# Shaping a minibinder against a cyclic nucleotide-binding protein

A phenylalanine near the end of the target's chain is the landmark of this site, a large aromatic side chain on a helix that also carries leucines and arginines. The target is a cyclic nucleotide-binding domain-containing protein from Nitrospinaceae, and the binder is a 94-residue helical minibinder. All structures and binding outcomes here are computed, and none has been measured.

Target sequence: MNKDNLLKLMDNIPFFKEMDNAEREGLLAYEKHWMQFKPQEKILKEDEVDYGFFVLLEGKVSVLRSKPTEVSLAQLVPGALFGEITLKTQRPRTSSIEADEEVTVLKVDALLIDKLSPGLIIKIKDQIINLVISRLDEMNNRLSSFIR

Starting binder: MSRAEELLELLKDIKKEMQKGKNFGEPPDVIIEILEDSISFVEGNMTEEILKSIEKKIEKLEEVAKDEEEIYGESIETFKELLDLLKEFFAEAQ

The predicted pose of the binder on its target:
């Protein structure tokens, strides 16, 4: 993959927002963690366990539940995280993640984390928390305002 | 519009926003499922079976989030409040 193009994609992705240029360029060295998927390829599969997460840099993916019939639960766009974002062992998935078009991702797993500086690991964990909390806060506020 | 009708519109909109994925991560499956059960309940399937289903899914969310209270704790409490409201609707419909 073209490294200048990857750096350009990172500029607009919240996950990388607090990383400096050296940290972003350093991530490019981990070539096996930068992955591309073709339309209709399953990135994560229902009934499997996730052992890390992906940062979506380019393209769109669908969250699909196949039982009893296939239903789209969500469509994710660049900036989204999917998989085991806490990097903890989880129960098997109840949904699949499928590429809707050509997709570029960064895979963040224990192998990558073991190579990163403590300062960068802290930045990554802070970004994960902020992304998840922001989405949940909007839902919680709207429901609580109605109920109370 | 009745309070139940207003809640239905709110739940549908919240579910749509959770499903858009723009600037969000993957929604937890169980959160979508709680919203789906609540929508079904308010749409006219006001049964004890759906209330029990919602309760079990809130317990499932508690289990998977037990080490992540700072992330999911407020959502869990909010869903418990929602369940209490749905139980009130159920009682009023009797």
């Amino acid at each position: 993959m073209n490294k200048d193009n990857l750096l350009k994609l990172m500029d607009n992705i919240p996950f990388f927002k607090e990383m400096d240029n050296a940290e972003r360029e350093g991530l490019l060295a981990y070539e096996k963690h930068w992955m591309q998927f073709k339309p209709q390829e399953k990135i994560l599969k229902e009934d499997e366990v996730d052992y890390g997460f992906f940062v979506l840099l380019e393209g769109k993916v669908s969250v699909l539940r196949s039982k009893p019939t296939e239903v789209s639960l969500a469509q994710l766009v660049p900036g989204a995280l999917f998989g085991e974002i806490t990097l903890k062992t989880q129960r098997p998935r109840t949904s699949s993640i499928e590429a809707d078009e050509e997709v570029t991702v960064l895979k963040v797993d224990a192998l990558l984390i073991d190579k990163l500086s403590p300062g960068l690991i802290i930045k990554i964990k802070d970004q994960i928390i902020n992304l998840v909390i922001s989405r949940l806060d909007e839902m919680n506020n709207r429901l609580s305002s109605f109920i109370r | 519009m009745s309070r139940a009708e207003e809640l239905l519109e709110l739940l549908k909109d919240i579910k749509k926003e959770m499903q858009k994925g723009k600037n969000f991560g993957e929604p937890p499956d169980v959160i979508i499922e709680i919203l789906e059960d609540s929508i079904s309940f308010v749409e006219g399937n006001m049964t004890e079976e759906i209330l029990k289903s919602i309760e079990k899914k809130i317990e499932k969310l508690e289990e998977v989030a037990k080490d992540e209270e700072e992330i999911y704790g407020e959502s869990i409490e909010t869903f418990k409040e929602l369940l209490d409201l749905l139980k009130e609707f159920f009682a009023e419909a009797q």

Initially, binder helices 1 and 4 lie against the target from Arg135 to Arg148, with the binder's Arg3, Glu6, Leu7, Leu10 and Leu85 around the target's Phe146. Each trial makes one or more swaps in the reference, meaning the best binder so far.

## Trial 1

What does G25L+E26I+D67E do to predicted affinity? It leaves it about unchanged. The binder's loop residue Gly25 has no steady contact, whereas Leu25 reaches the target's hydrophobic Leu81, Ile85 and Leu131. Binder Ile26 finds no partner, Glu67 only grazes the target, and Met18 loses the target's Arg135, perhaps offsetting the gain.

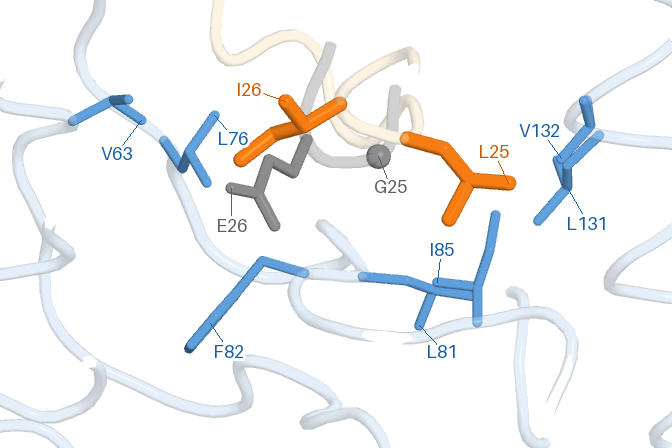
G25L and E26I near the target's Leu81, Ile85 and Leu131, with old side chains gray, new ones orange and target residues blue. Only one of the repeated predictions is pictured each time, with dashes for its possible hydrogen bonds; the text follows the consensus of the predictions, so the two can differ.

## Trial 2

Is the modelled effect of I71L+E74K+L82I on affinity enhancing, neutral or detrimental? Neutral. In binder helix 4, Lys74 replaces an acid lying near the target's acidic Asp137 and hydrogen-bonds to its Asn141. Binder Leu71 settles against the target's Ile133, and Ile82 against its Leu143 and Ile147. These contacts look favorable and do not explain the flat result.

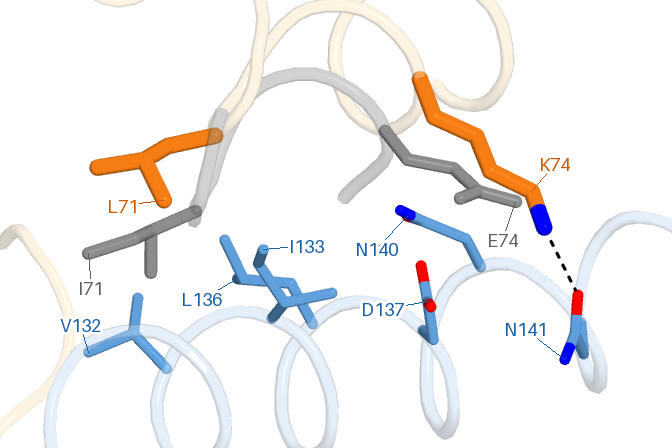
I71L and E74K beside the target's Ile133, Asp137 and Asn141.

## Trial 3

Is E6M+E68D+E81D predicted to be affinity-enhancing, affinity-reducing or affinity-neutral? Affinity-neutral. Binder Met6 rests on the target's Phe146 as Glu6 does. The shorter Asp81 in helix 4 loses a salt bridge to the target's Arg148, while the binder's loop residue Asp68 gains one to the target's Lys88, possibly an even trade.

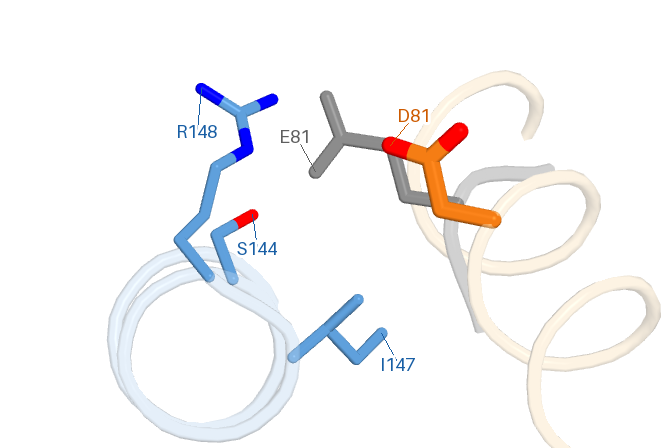
E81D beside the target's Ile147 and Arg148.

## Trial 4

What does F24Y do to computed affinity? Very little. The binder's loop residue Phe24 just brushes the target's Leu81 and Arg135. Tyr24 makes a backbone-to-backbone hydrogen bond with that Leu81, and binder Glu26 gains one to the target's Ser95, but the ring still has no steady packing.

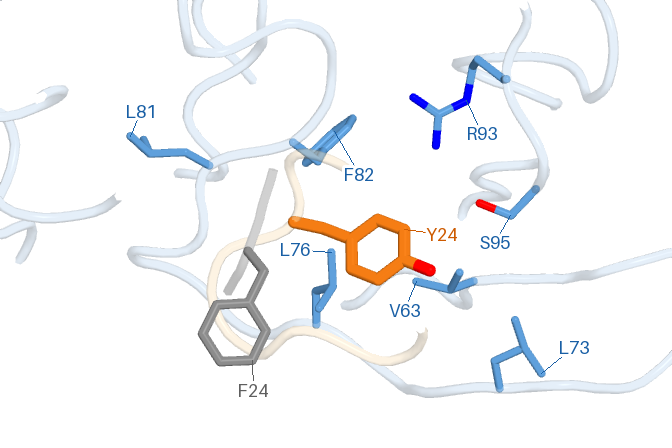
F24Y near the target's Leu81 and Ser95, with the old binder laid onto the new pose.

## Trial 5

How would you classify the predicted effect of D13E+I14W+P27M on affinity? Strongly detrimental. In the reference, Asp13 of helix 1 forms a salt bridge with the target's Arg142, Ile14 fits against its Met139, Arg142 and Leu143, and binder Pro27 has no steady contact. The variant cannot be placed reliably on the target. Tryptophan may be too bulky there, though no swap is isolated.

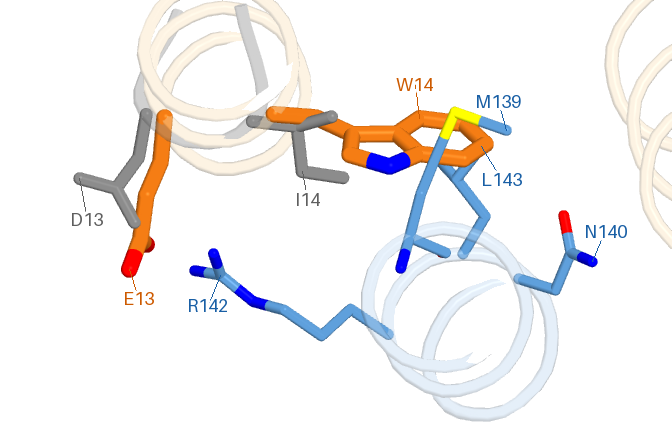
I14W and D13E by the target's Met139, Arg142 and Leu143, with the variant laid onto the earlier design's pose.

## Trial 6

Which category fits G21L+F24Y+E59D in the predictions? Affinity-enhancing, by a large margin. In helix 1, Leu21 lies against the target's Arg135, where glycine offers no side chain. Binder Tyr24 now nestles among the target's Leu81, Ile85, Leu131 and Val132 and hydrogen-bonds to the backbone there. Binder Glu17 gains a salt bridge to Arg135, while Asp59 makes no steady contact.

Since F24Y alone changes little, a plausible reading is that Leu21 helps seat the loop so the ring can be buried. All three swaps enter the reference.

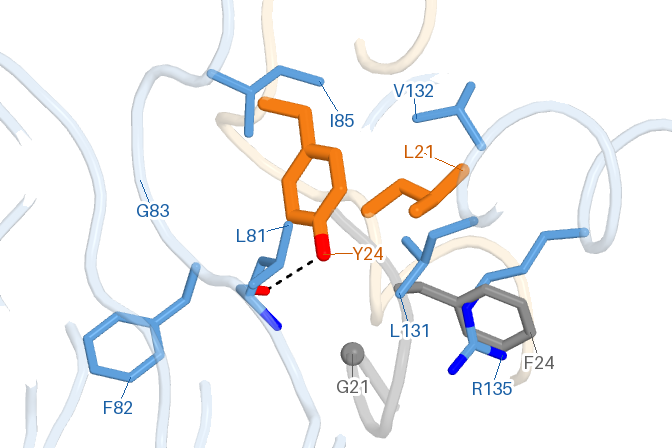
F24Y and G21L by the target's Leu81, Ile85, Leu131 and Arg135, with the old binder laid onto the new pose.

## Trial 7

What does I71W do to modelled affinity? It leaves it much the same. Ile71 in binder helix 4 touches the target's Ile129 and Ile133, and Trp71 touches its Ile129 and Val132. The larger ring seems merely to exchange one hydrophobic partner for another.

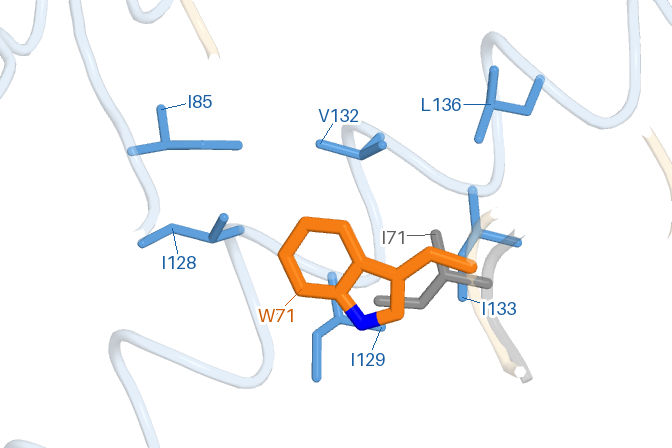
I71W beside the target's Ile129, Val132 and Ile133.

## Trial 8

Is the computed effect of D29E+T78M+L85T on affinity enhancing, neutral or detrimental? Detrimental. In helix 2, Glu29 loses the salt bridge that Asp29 makes with the target's Arg91. In helix 4, Met78 keeps the target's Leu143 and adds its Ser144, but the small, polar Thr85 hardly reaches its Phe146. Binder Arg3 also loses its hydrogen bonds to the target's backbone. These losses probably outweigh the added packing.

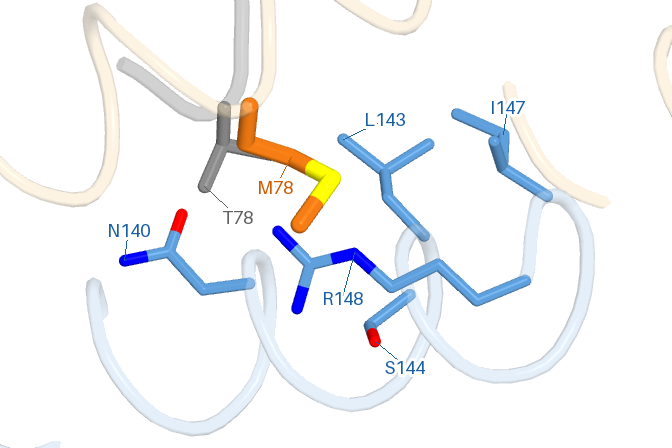
T78M beside the target's Leu143 and Ser144.

## Trial 9

Is R3F+K22V+D29K expected to be affinity-enhancing, affinity-reducing or affinity-neutral? Strongly affinity-reducing, and the binder adopts a different pose. Arg3 in helix 1 hydrogen-bonds to the backbone of the target's Phe146 and Ile147. Phenylalanine's ring cannot, and it ends up by the target's Asp126, Ile129 and Asn130. Binder Val22 loses contact with the target, and Lys29 reverses the charge that pairs with the target's Arg91. Any of these could contribute.

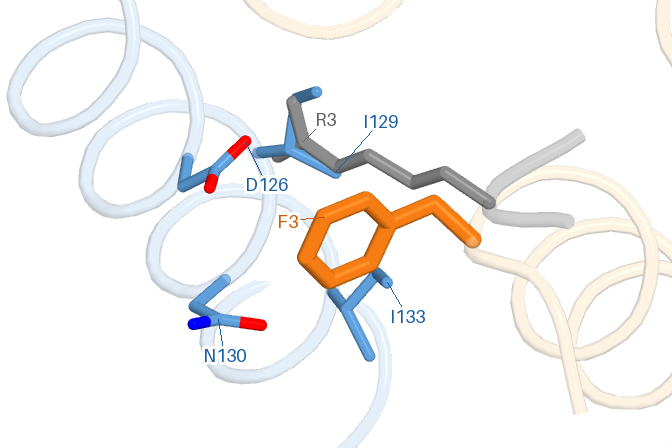
R3F by the target's Asp126, Ile129 and Asn130, with the old binder laid onto the new pose.

## Trial 10

What does M18D+G25Y+E74R do to predicted affinity? It lowers it sharply. Binder Arg74 turns a repulsion with the target's Asp137 into a salt bridge, and Tyr25 trades glycine's backbone bond with the target's Arg91 for packing on its Ile85 and Val132. In helix 1, however, Asp18 nearly loses the target's Met139, and Gln19 and Lys20 lose their contacts too. Placing a charge against a hydrophobic partner is one likely cost.

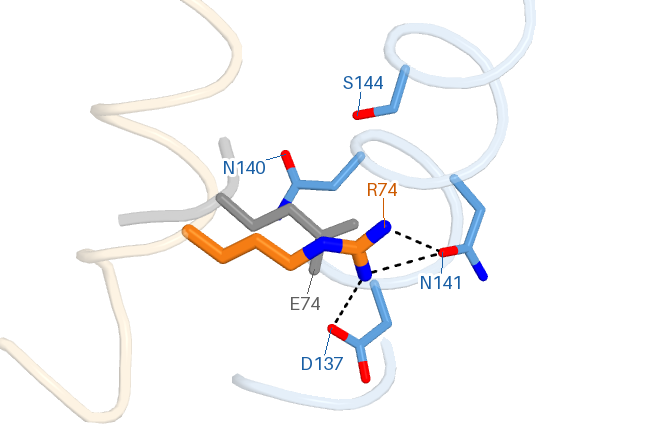
E74R beside the target's Asp137, Asn140 and Asn141.

## Trial 11

How would you classify the modelled effect of K22A on affinity? Neutral. The binder's loop residue Lys22 lies along the target's Leu73, Thr94 and Ser95 and hydrogen-bonds to Thr94. Alanine gives up nearly all of this, while binder Asn23 picks up contacts. The lysine appears dispensable.

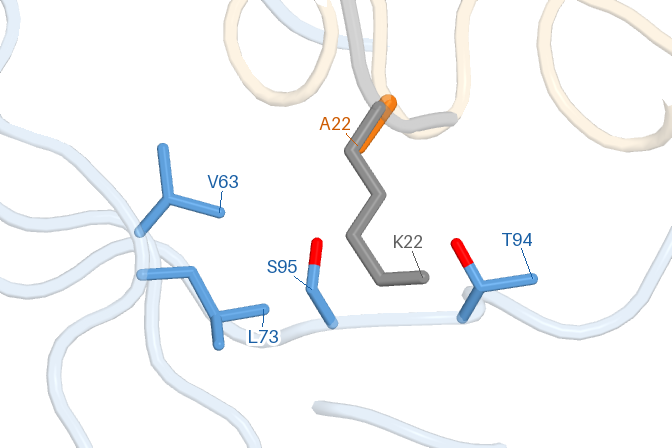
K22A near the target's Leu73, Thr94 and Ser95.

## Trial 12

Which category fits N23G in the predictions? Affinity-enhancing. The binder's loop residue Asn23 hydrogen-bonds to the target's Thr94 and Ser95, whereas Gly23 bonds backbone to backbone with its Ile85. Binder Lys16 and Gln19 gain the target's Ala74, and Leu21 gains its Val132, although Lys22 and Tyr24 shed some contacts. Glycine's flexibility may let this stretch settle more comfortably. The swap joins the reference.

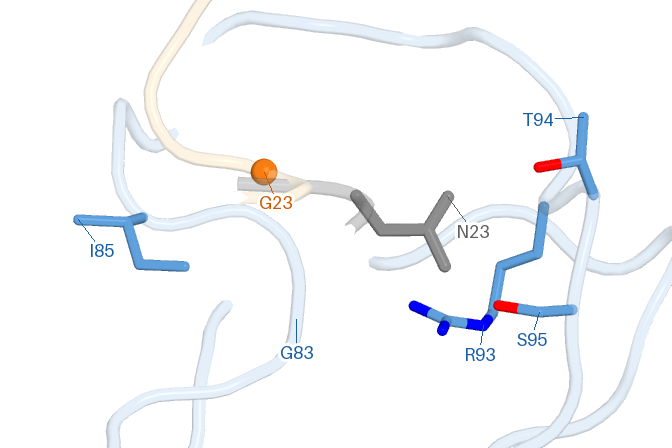
N23G near the target's Ile85, Thr94 and Ser95.

## Trial 13

What does E6D+L7F+E74F do to computed affinity? It lowers it greatly. In helix 1, Asp6 and Phe7 both keep the target's Phe146, and Phe7 adds its Leu143. Binder Phe74 removes the repulsion with the target's Asp137 and reaches its Leu136. Further along helix 1, Lys16 and Gln19 lose the target's Ala74. The new rings may shift the binder, but the contacts do not fully explain so large a drop.

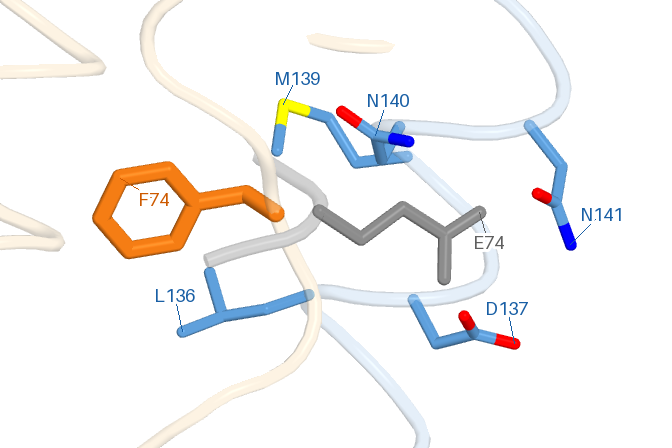
E74F beside the target's Leu136, Asp137 and Asn140.

## Trial 14

Is the predicted effect of E6Q+K15Y+Q19V on affinity enhancing, neutral or detrimental? Enhancing. All three swaps lie in helix 1. Lys15 has no steady partner, but Tyr15 hydrogen-bonds to the target's Arg65 and lies against its Leu73. Binder Val19 keeps Leu73 while releasing the target's Ala74, and Gln6 stays on the target's Phe146. An aromatic and a small hydrophobe plausibly suit that leucine better than lysine and glutamine do. All three are carried into the reference.

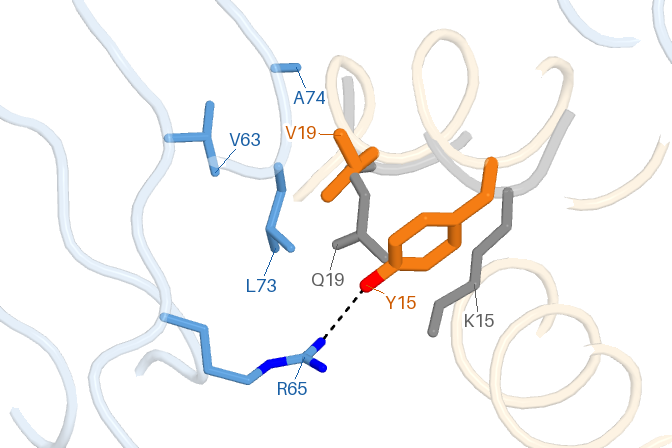
Q19V and K15Y by the target's Arg65, Leu73 and Ala74.

## Trial 15

Is L21M+K22P+G23D modelled as affinity-enhancing, affinity-reducing or affinity-neutral? Affinity-neutral. Binder Met21 keeps leucine's partners. In the loop, Pro22 leaves the target's Thr94 and Ser95 for its hydrophobic Leu81, Phe82, Ile85 and Leu131. Binder Asp23 retains the backbone bond to Ile85 and pairs with the target's Arg91, but approaches its acidic Glu84. With binder Tyr24 losing Leu131, gains and losses may cancel.

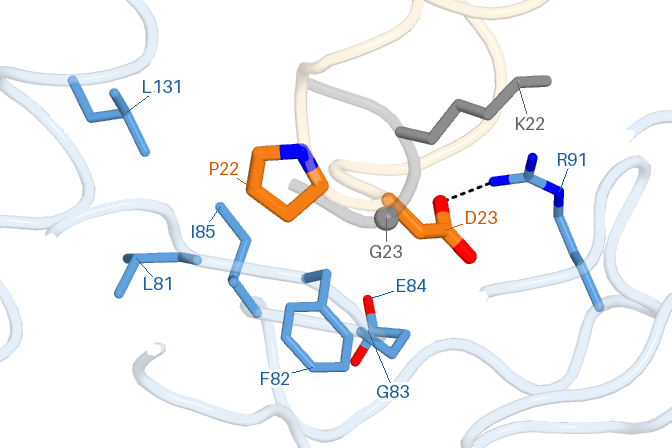
K22P and G23D by the target's Leu81, Glu84, Ile85 and Arg91.

## Trial 16

What does V19S do to expected affinity? It lowers it. Val19 in binder helix 1 rests on the target's Leu73, which the smaller, polar serine scarcely reaches. The loss of hydrophobic contact is the likely reason.

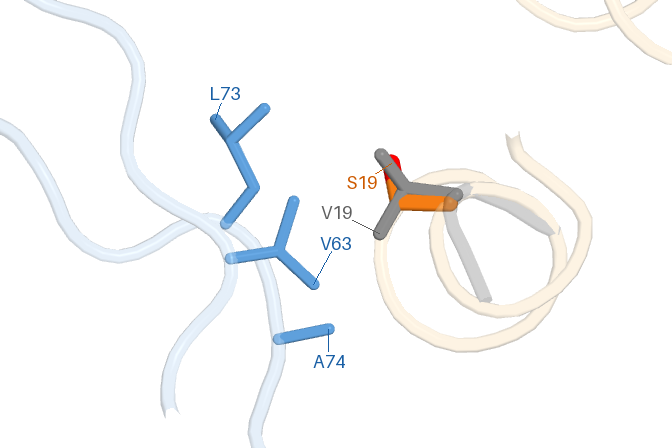
V19S beside the target's Leu73 and Ala74.

## Trial 17

How would you classify the computed effect of V19F on affinity? Detrimental. Binder Phe19 keeps the target's Leu73 and extends to its Val63 and Ser95, while binder Lys22 loses Ser95. Taken with the serine result, this suggests a space that suits a compact hydrophobe and is crowded by a ring.

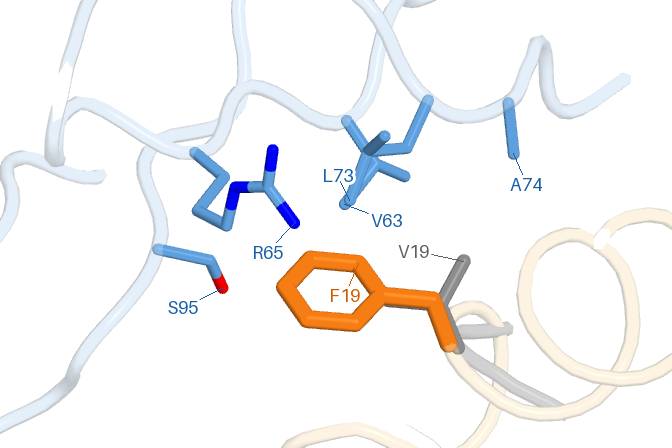
V19F among the target's Val63, Leu73 and Ser95.

## Trial 18

Which category fits R3Y+V19Q+E36D in the predictions? Strongly affinity-reducing. Binder Tyr3 keeps the backbone hydrogen bond to the target's Phe146 but loses the one to its Ile147. Binder Gln19 only skims the target's Leu73, and the shorter Asp36 in helix 2 loses the salt bridge to the target's Arg65. With three contacts weakened together, no single swap can be blamed.

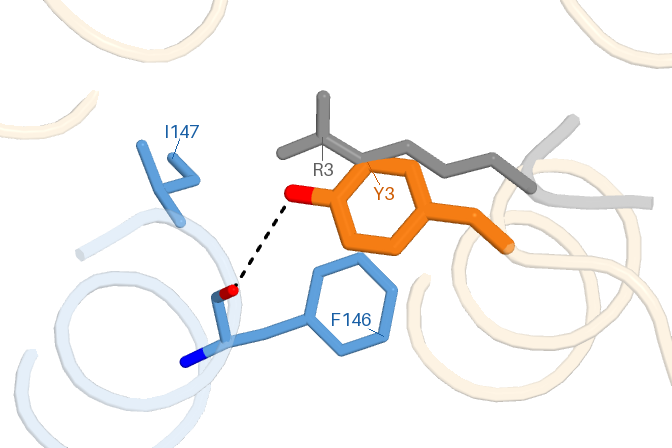
R3Y beside the target's Phe146 and Ile147.

## What the target wants

The best design comes from trial 14 and carries E6Q+K15Y+Q19V+G21L+N23G+F24Y+E59D. Its interface is confidently modelled, and it is predicted to bind far better than the starting binder.

Final binder: MSRAEQLLELLKDIYKEMVKLKGYGEPPDVIIEILEDSISFVEGNMTEEILKSIEKKIDKLEEVAKDEEEIYGESIETFKELLDLLKEFFAEAQ

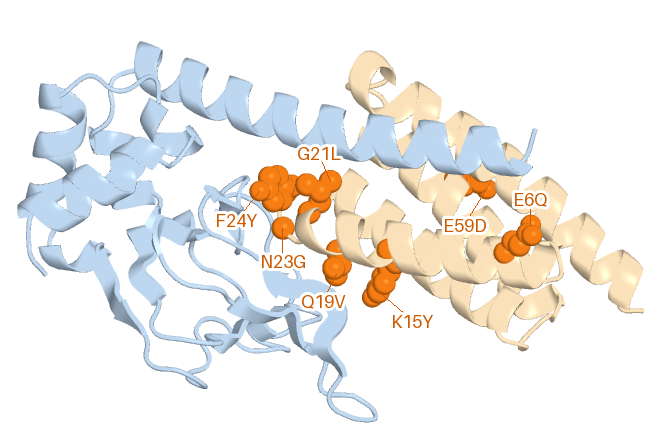
The final complex, with the target pale blue, the binder pale orange and side chains that differ from the start as orange spheres.

Along the target's helix, the predictions favor keeping binder Leu7, Leu10, Ile14, Met18, Phe79 and Leu85 as a hydrophobic face over Met139, Leu143 and Phe146, with binder Arg3 bonding to the backbone at the helix end. Binder acids at 13, 17, 33 and 36 meet the target's Arg142, Arg135, Arg91 and Arg65, respectively.

Beyond that helix, they favor binder Tyr15 and a compact Val19 on the target's Leu73, a flexible Gly23, and Leu21 together with Tyr24 at the hydrophobic patch around the target's Ile85 and Val132. Binder positions 22 and 71 tolerate some variation.

The predictions argue against serine or phenylalanine at binder position 19. More tentatively, since these swaps come in groups, they disfavor aromatics at 3, 7 and 14, small polar or charged residues at 18 and 85, and losing salt bridges to the target's Arg65 and Arg91. No variant that removes the repulsion at binder position 74 improves predicted affinity, so an attractive new contact needs to be judged alongside what changes elsewhere.